The target is a GH25 family lysozyme from Lactococcus lactis.

Target sequence: VPSDFVFIKATEGTKYINPTWREQADQVTQANKLLGFYHFASTGNPIAEADFFISVVKDYIGKAVLVLDFEAGAINAWGNIGARQFLNRVKEKTGINPMIYMSAEVTR

Starting nanobody, numbered sequentially along the chain: QVQLVESGGGLVQAGGSLKVSCAASGRTSSFPAMAWFRQAPGKEREFVSGINVIGITRYADSVKGRFTISRDNTKNTVSLQMDSLKPEDTAVYYCAAIEIRPSSSGGMKVKRYWGQGTQVTVSS

All structures and shifts in binding described here are computed predictions that have not been checked by experiment.

The first mutant of the binder is Arg58→Lys + Tyr59→Ile + Ile100→Tyr. In CDR2, Arg58 lies against target Asn32, Lys33 and Leu34 and hydrogen-bonds to the Lys33 backbone, while the Tyr59 backbone bonds to target Asn32. In CDR3, Ile100 touches target Phe7 and Val67. Due to these changes, the predicted interaction is severely undermined, and the starting design remains the parent sequence. No reliable binding pose emerges to show which change is responsible.

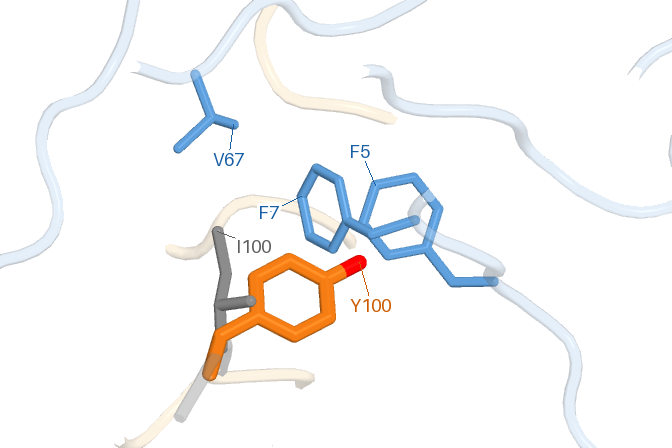
Ile100→Tyr laid onto the earlier pose, with the old side chain gray, the new one orange, and target Phe5, Phe7 and Val67 blue. Dashes in these pictures mark polar contacts in a single prediction; the description keeps to bonds found in a majority of the models.

Arg58→Gly + Val110→Ile removes the arginine side chain and enlarges a CDR3 residue that grazes target Phe5. It yields a binder expected to grip the target far less firmly than the parent sequence, and is dropped. The binder has no convincing placement, plausibly because glycine leaves the target's Asn32–Leu34 stretch uncovered.

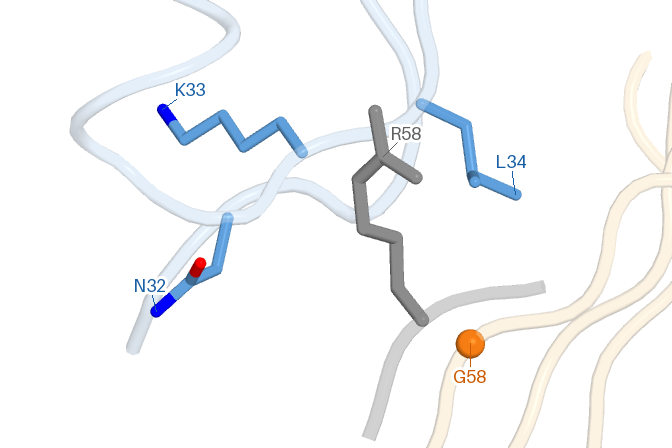
Arg58→Gly beside target Asn32, Lys33 and Leu34.

Arg58→Gly + Gly107→Ala + Arg112→Ala combines the same truncation with changes in CDR3. Gly107 brushes target Tyr38, while Arg112 hydrogen-bonds to target Ser3 and forms a salt bridge with Asp4. Predicted binding is greatly diminished, and the parent sequence stays. The pose is uncertain, so the loss of the arginine contacts is only a likely cause.

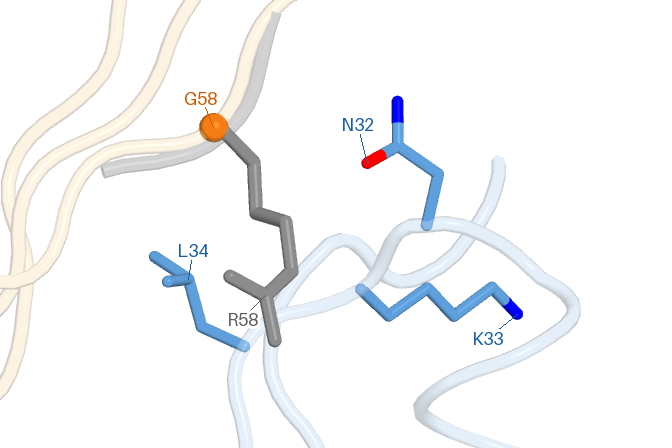
Arg58→Gly laid onto the earlier pose, near target Asn32, Lys33 and Leu34.

In Gly50→Met + Arg101→Phe + Arg112→Asn, the original Gly50 of CDR2 just reaches target Leu34, Arg101 of CDR3 has no lasting contact, and Arg112 pairs with target Asp4. Due to this combination, the modelled interaction is badly undermined, and none of it is kept. No dependable pose results. Methionine may crowd the space beside target Leu34, but its effect is not isolated.

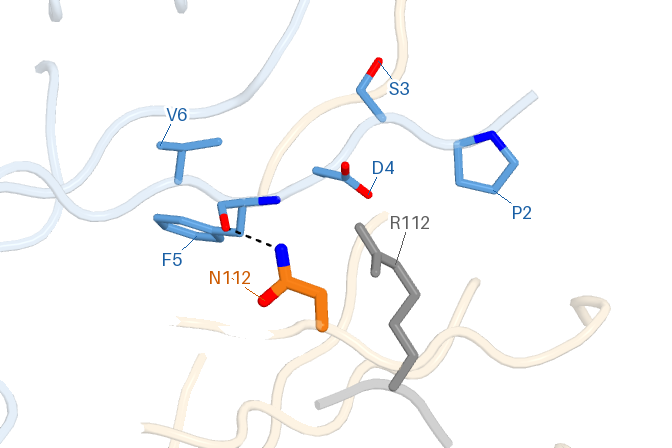
Arg112→Asn beside target Ser3, Asp4 and Phe5.

Arg112→Tyr alone replaces the partner of target Ser3 and Asp4. It yields a binder predicted to grip more firmly, which becomes the parent sequence. Tyr112 packs against target Phe5, suggesting that an aromatic contact can more than repay the lost salt bridge. Elsewhere, binder Ile56 gains target Leu34 and Val110 gains target Phe7, while Pro32 leaves target Phe5 and Tyr59 loses its backbone bond.

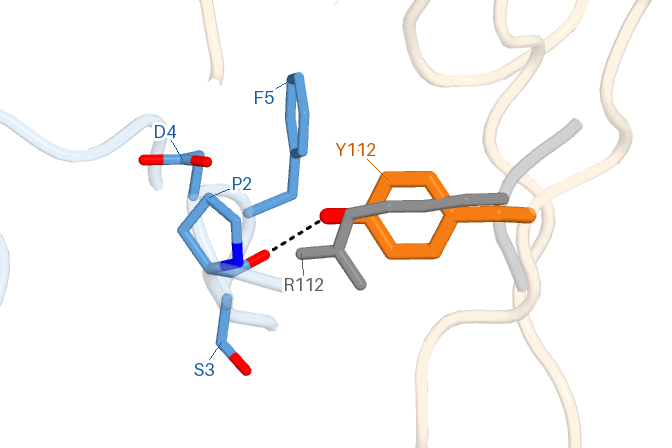
Arg112→Tyr with target Pro2, Ser3, Asp4 and Phe5.

Pro32→Ala alters a CDR1 residue resting on target Phe7 and Met99. In this mutant, computed binding is roughly preserved, and the parent sequence stays. Alanine keeps the same partners, so the proline ring seems dispensable. New contacts from binder Ile100 to target Met99 and binder Trp114 to target Val1 bring no evident benefit.

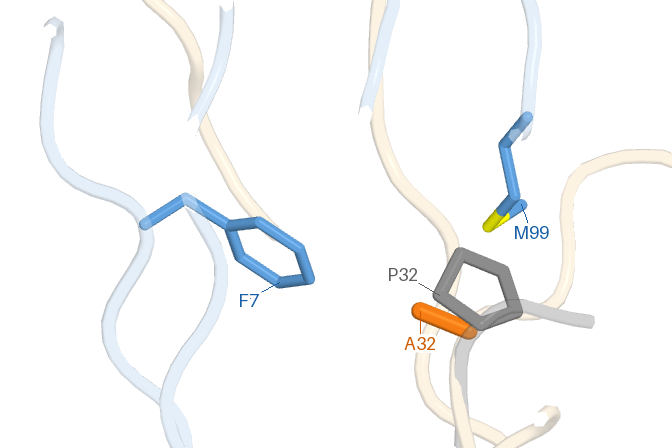
Pro32→Ala beside target Phe7 and Met99.

Arg58→Gly + Arg101→Ile replaces one arginine that now lies against target Asn32 and Leu34 and another that grazes target Tyr101. Due to the pair, the predicted interaction is sharply undermined, and the mutant is discarded. Its placement is unresolved. Every mutant lacking Arg58 fares this way, which implicates that side chain, although it is never changed alone.

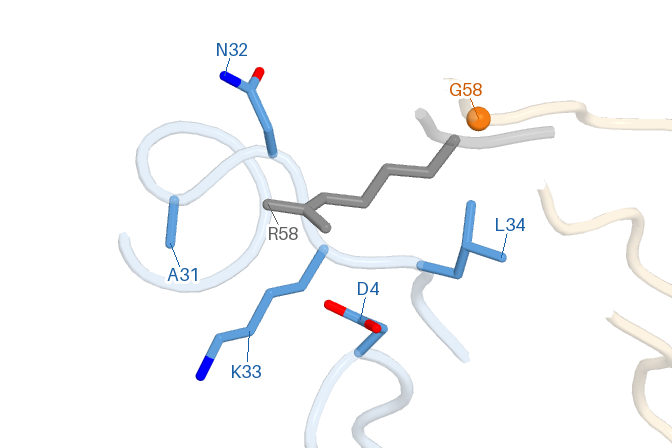
Arg58→Gly near target Asp4, Asn32, Lys33 and Leu34.

Pro32→Ala + Arg101→Gly + Met108→Leu revisits the proline on target Phe7 and Met99 and the arginine near target Tyr101. Met108, in CDR3, touches target Tyr38, Asp69 and Tyr101. The set yields a binder expected to hold the target more firmly, and is carried forward. Leu108 keeps methionine's partners and adds a hydrogen bond from its backbone to target Tyr38, while Ile100 gains target Met99. The less flexible leucine may seat the loop better, or Gly101 may let it adjust.

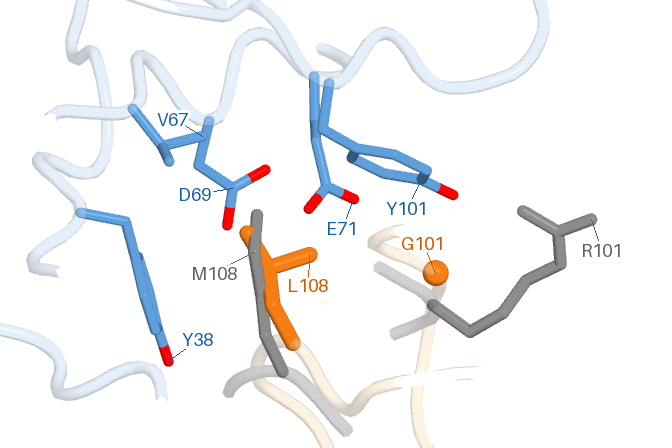
Met108→Leu + Arg101→Gly with target Tyr38, Asp69 and Tyr101.

Ile56→Val shortens a CDR2 side chain lying against target Leu34 and Lys63. Predicted binding is essentially preserved, and the parent sequence stays. Valine reaches the same residues, so the extra carbon appears unnecessary. Binder Tyr112 also gains a hydrogen bond to the target Asp4 backbone.

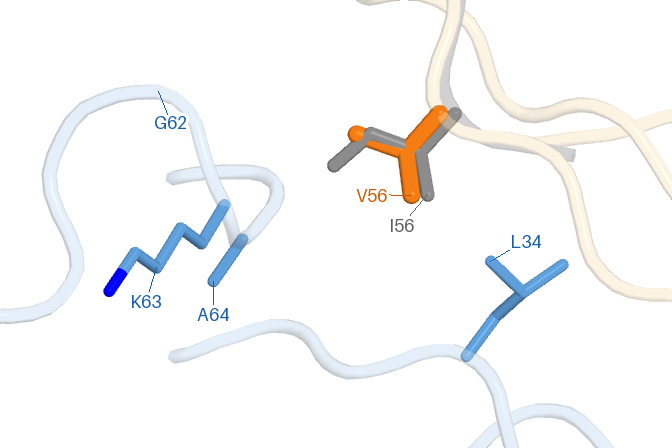
Ile56→Val beside target Leu34 and Lys63.

Ile54→Leu + Ile98→Thr alters the CDR2 contact with target Ala64 and Val65 and a CDR3 contact with target Phe5. Due to these changes, the computed interaction is undermined, and neither is kept. Leu54 retains its partners and adds target Ile96, but Thr98 hardly reaches Phe5. Binder Ala35 and Tyr112 also lose that ring, while Ala32 shifts onto it from target Phe7. The smaller, polar threonine is the likelier culprit on this hydrophobic surface.

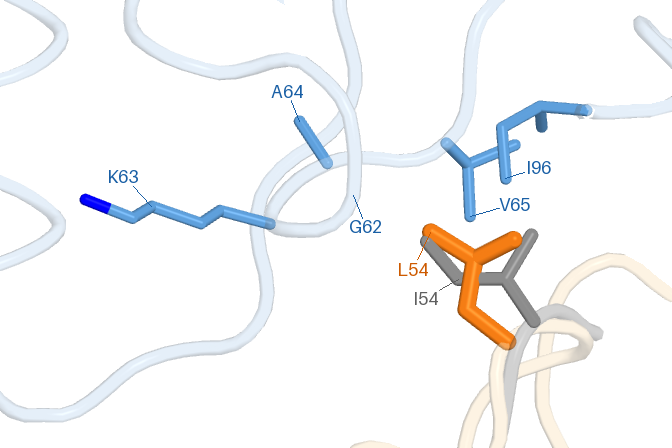
Ile54→Leu near target Ala64, Val65 and Ile96.

Ser30→Gly trims a CDR1 residue that only skims target Met99. It yields a binder predicted to grip about as firmly as the parent sequence, and is not adopted. Glycine's contact is equally marginal, suggesting that the serine side chain contributes little.

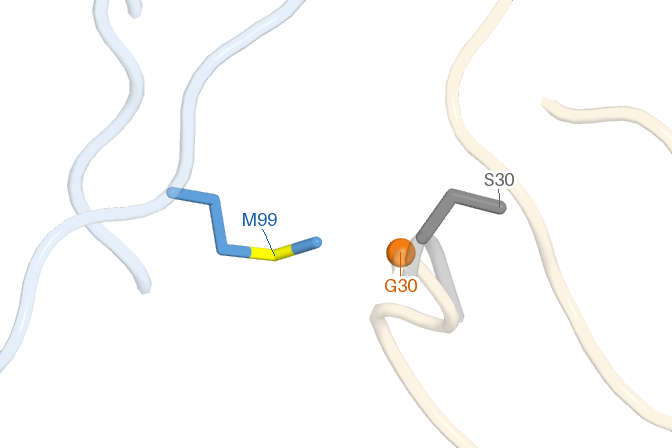
Ser30→Gly beside target Met99.

Pro102→Val changes a CDR3 residue that rests against target Tyr101. Modelled binding is diminished, and the parent sequence stays. Valine touches the same ring, so the contacts do not explain the loss. It may give up proline's backbone restraint without adding an interaction in return.

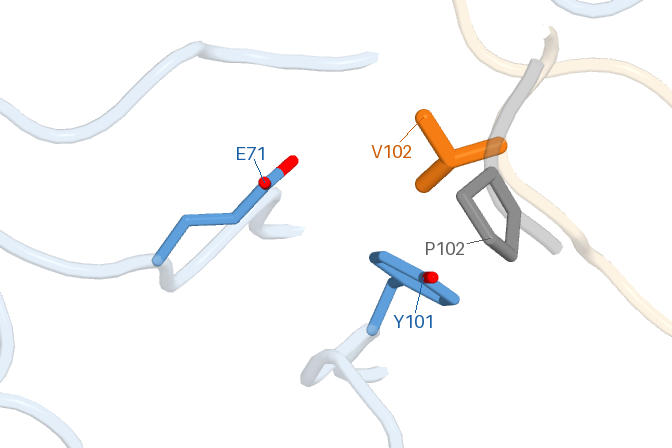
Pro102→Val with target Glu71 and Tyr101.

Pro102→Arg + Lys109→Gly replaces that proline on target Tyr101 and a CDR3 lysine with no stable partner. Due to the pair, the predicted interaction is reinforced, giving a new parent sequence. Arg102 still lies against target Tyr101, bonds to it through its own backbone, and forms salt bridges with target Asp69 and Glu71. Gly109 brushes target Phe7, and Arg58 regains its bond to the target Lys33 backbone. Matching the acidic patch with a positive charge probably helps, though the glycine may share the credit.

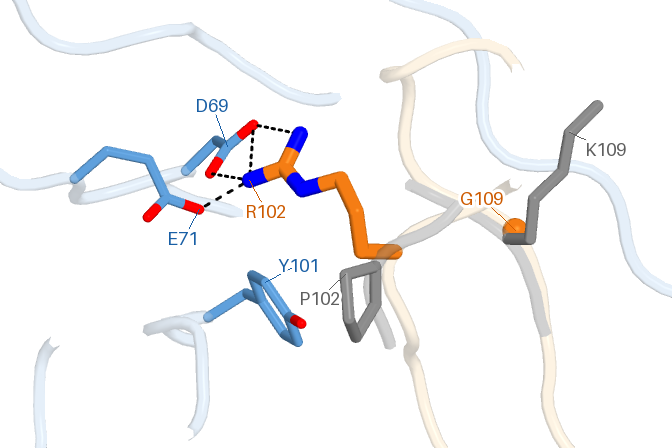
Pro102→Arg + Lys109→Gly with target Asp69, Glu71 and Tyr101.

Ile100→Pro alters a residue now touching target Phe7, Val67, Met99 and Tyr101. It yields a binder expected to grip about as firmly, so the parent sequence stays. Proline keeps all these partners except Met99, while binder Ile54 gains target Ile96 and Arg58 loses its bond to target Lys33. A compact nonpolar ring appears sufficient on these strands.

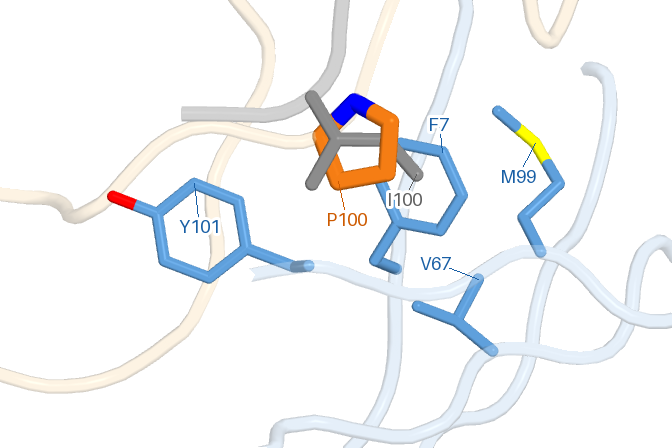
Ile100→Pro among target Phe7, Val67, Met99 and Tyr101.

In Ile98→Val + Arg102→Lys + Leu108→Phe, the outgoing isoleucine touches target Phe5, the arginine engages target Asp69, Glu71 and Tyr101, and the leucine meets target Tyr38, Asp69 and Tyr101. Predicted binding is diminished, and the mutant is dropped. Val98 keeps its contact and Lys102 keeps the salt bridges, but the backbone hydrogen bonds from binder positions 102 and 108 disappear. Phe108 spreads onto target Phe7 and Val67, while Ile100 loses target Tyr101. The bulkier ring may displace the loop, costing more than its added contacts return.

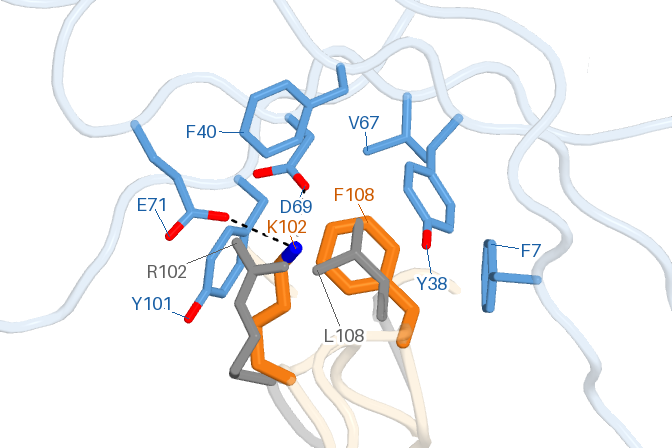
Leu108→Phe + Arg102→Lys with target Phe7, Tyr38, Val67, Asp69, Glu71 and Tyr101.

Ala33→Asp changes a CDR1 residue nestled against target Phe5. Due to this change, the computed interaction is severely undermined, and alanine stays. The binder adopts a different pose, in which Asp33 only grazes target Met99. Burying a carboxylate against an aromatic ring would strip it of water without supplying a polar partner, which likely disfavors the original arrangement.

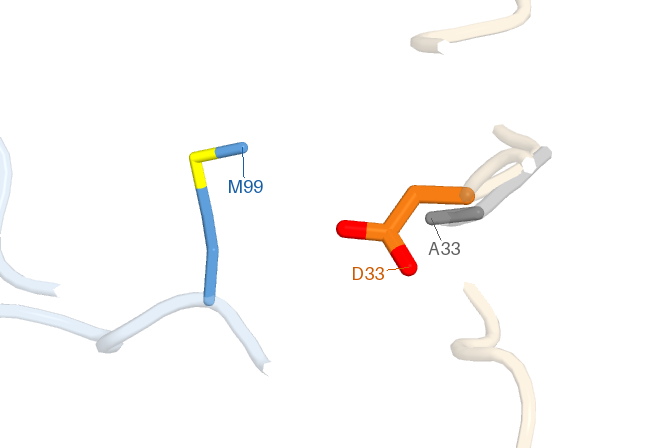
Ala33→Asp near target Met99, with the old binder laid onto the new pose.

In Asn52→Thr + Ile56→Val + Ile100→Pro, the original Asn52 of CDR2 touches target Val65, Ile56 meets target Leu34 and Lys63, and Ile100 covers target Phe7, Val67, Met99 and Tyr101. The set yields a binder predicted to grip more firmly than the parent sequence, and is kept. Thr52 adds target Leu34 as Val56 releases it, and Pro100 gives up target Tyr101. Binder Ala32 gains target Phe5 as Ala35 loses it, and framework Phe37 gains target Asp4. The valine and proline were each about neutral in earlier parent sequences, so threonine's methyl group may be helping, or the changes may act together.

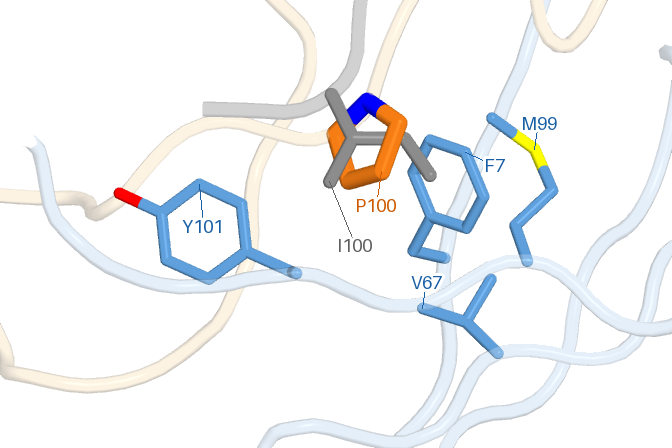
Ile100→Pro beside target Phe7, Val67, Met99 and Tyr101.

This last mutant is the best design overall, with predicted binding far stronger than at the start: QVQLVESGGGLVQAGGSLKVSCAASGRTSSFAAMAWFRQAPGKEREFVSGITVIGVTRYADSVKGRFTISRDNTKNTVSLQMDSLKPEDTAVYYCAAIEPGRSSSGGLGVKYYWGQGTQVTVSS

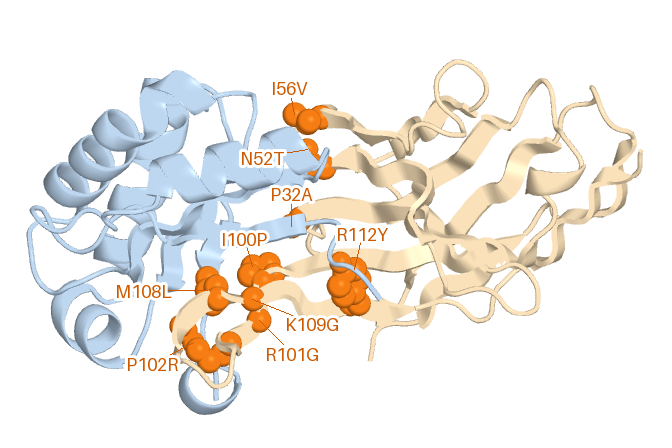
The final complex, with the target pale blue, the binder pale orange, and side chains that differ from the start as orange spheres.

The predictions favor a binder that covers the target's hydrophobic strands, especially Phe5, Phe7, Val67 and Met99, with compact nonpolar side chains: Ala32, Ala33, Ile98, Val110, and proline or isoleucine at 100. In CDR2, Thr52, Val53, Ile54 and Val56 extend this cover over target Leu34 and Gly62–Val65.

Around that core, they favor binder Arg58 against target Asn32–Leu34, the long, positive Arg102 at target Asp69 and Glu71, and Leu108 with its backbone bonded to target Tyr38. The latter two arrive alongside glycines at binder positions 109 and 101, so their individual value is inferred. Tyrosine at 112 is the only gain shown by a lone change, and in the final design it bonds to the backbone of target Asp4, a residue that framework Phe37 and Phe47 also touch.

The predictions disfavor aspartate at binder position 33 and valine at 102. On the less certain evidence of combined changes, they also argue against replacing Arg58, placing a polar residue at 98, or adding bulk at 50 or 108.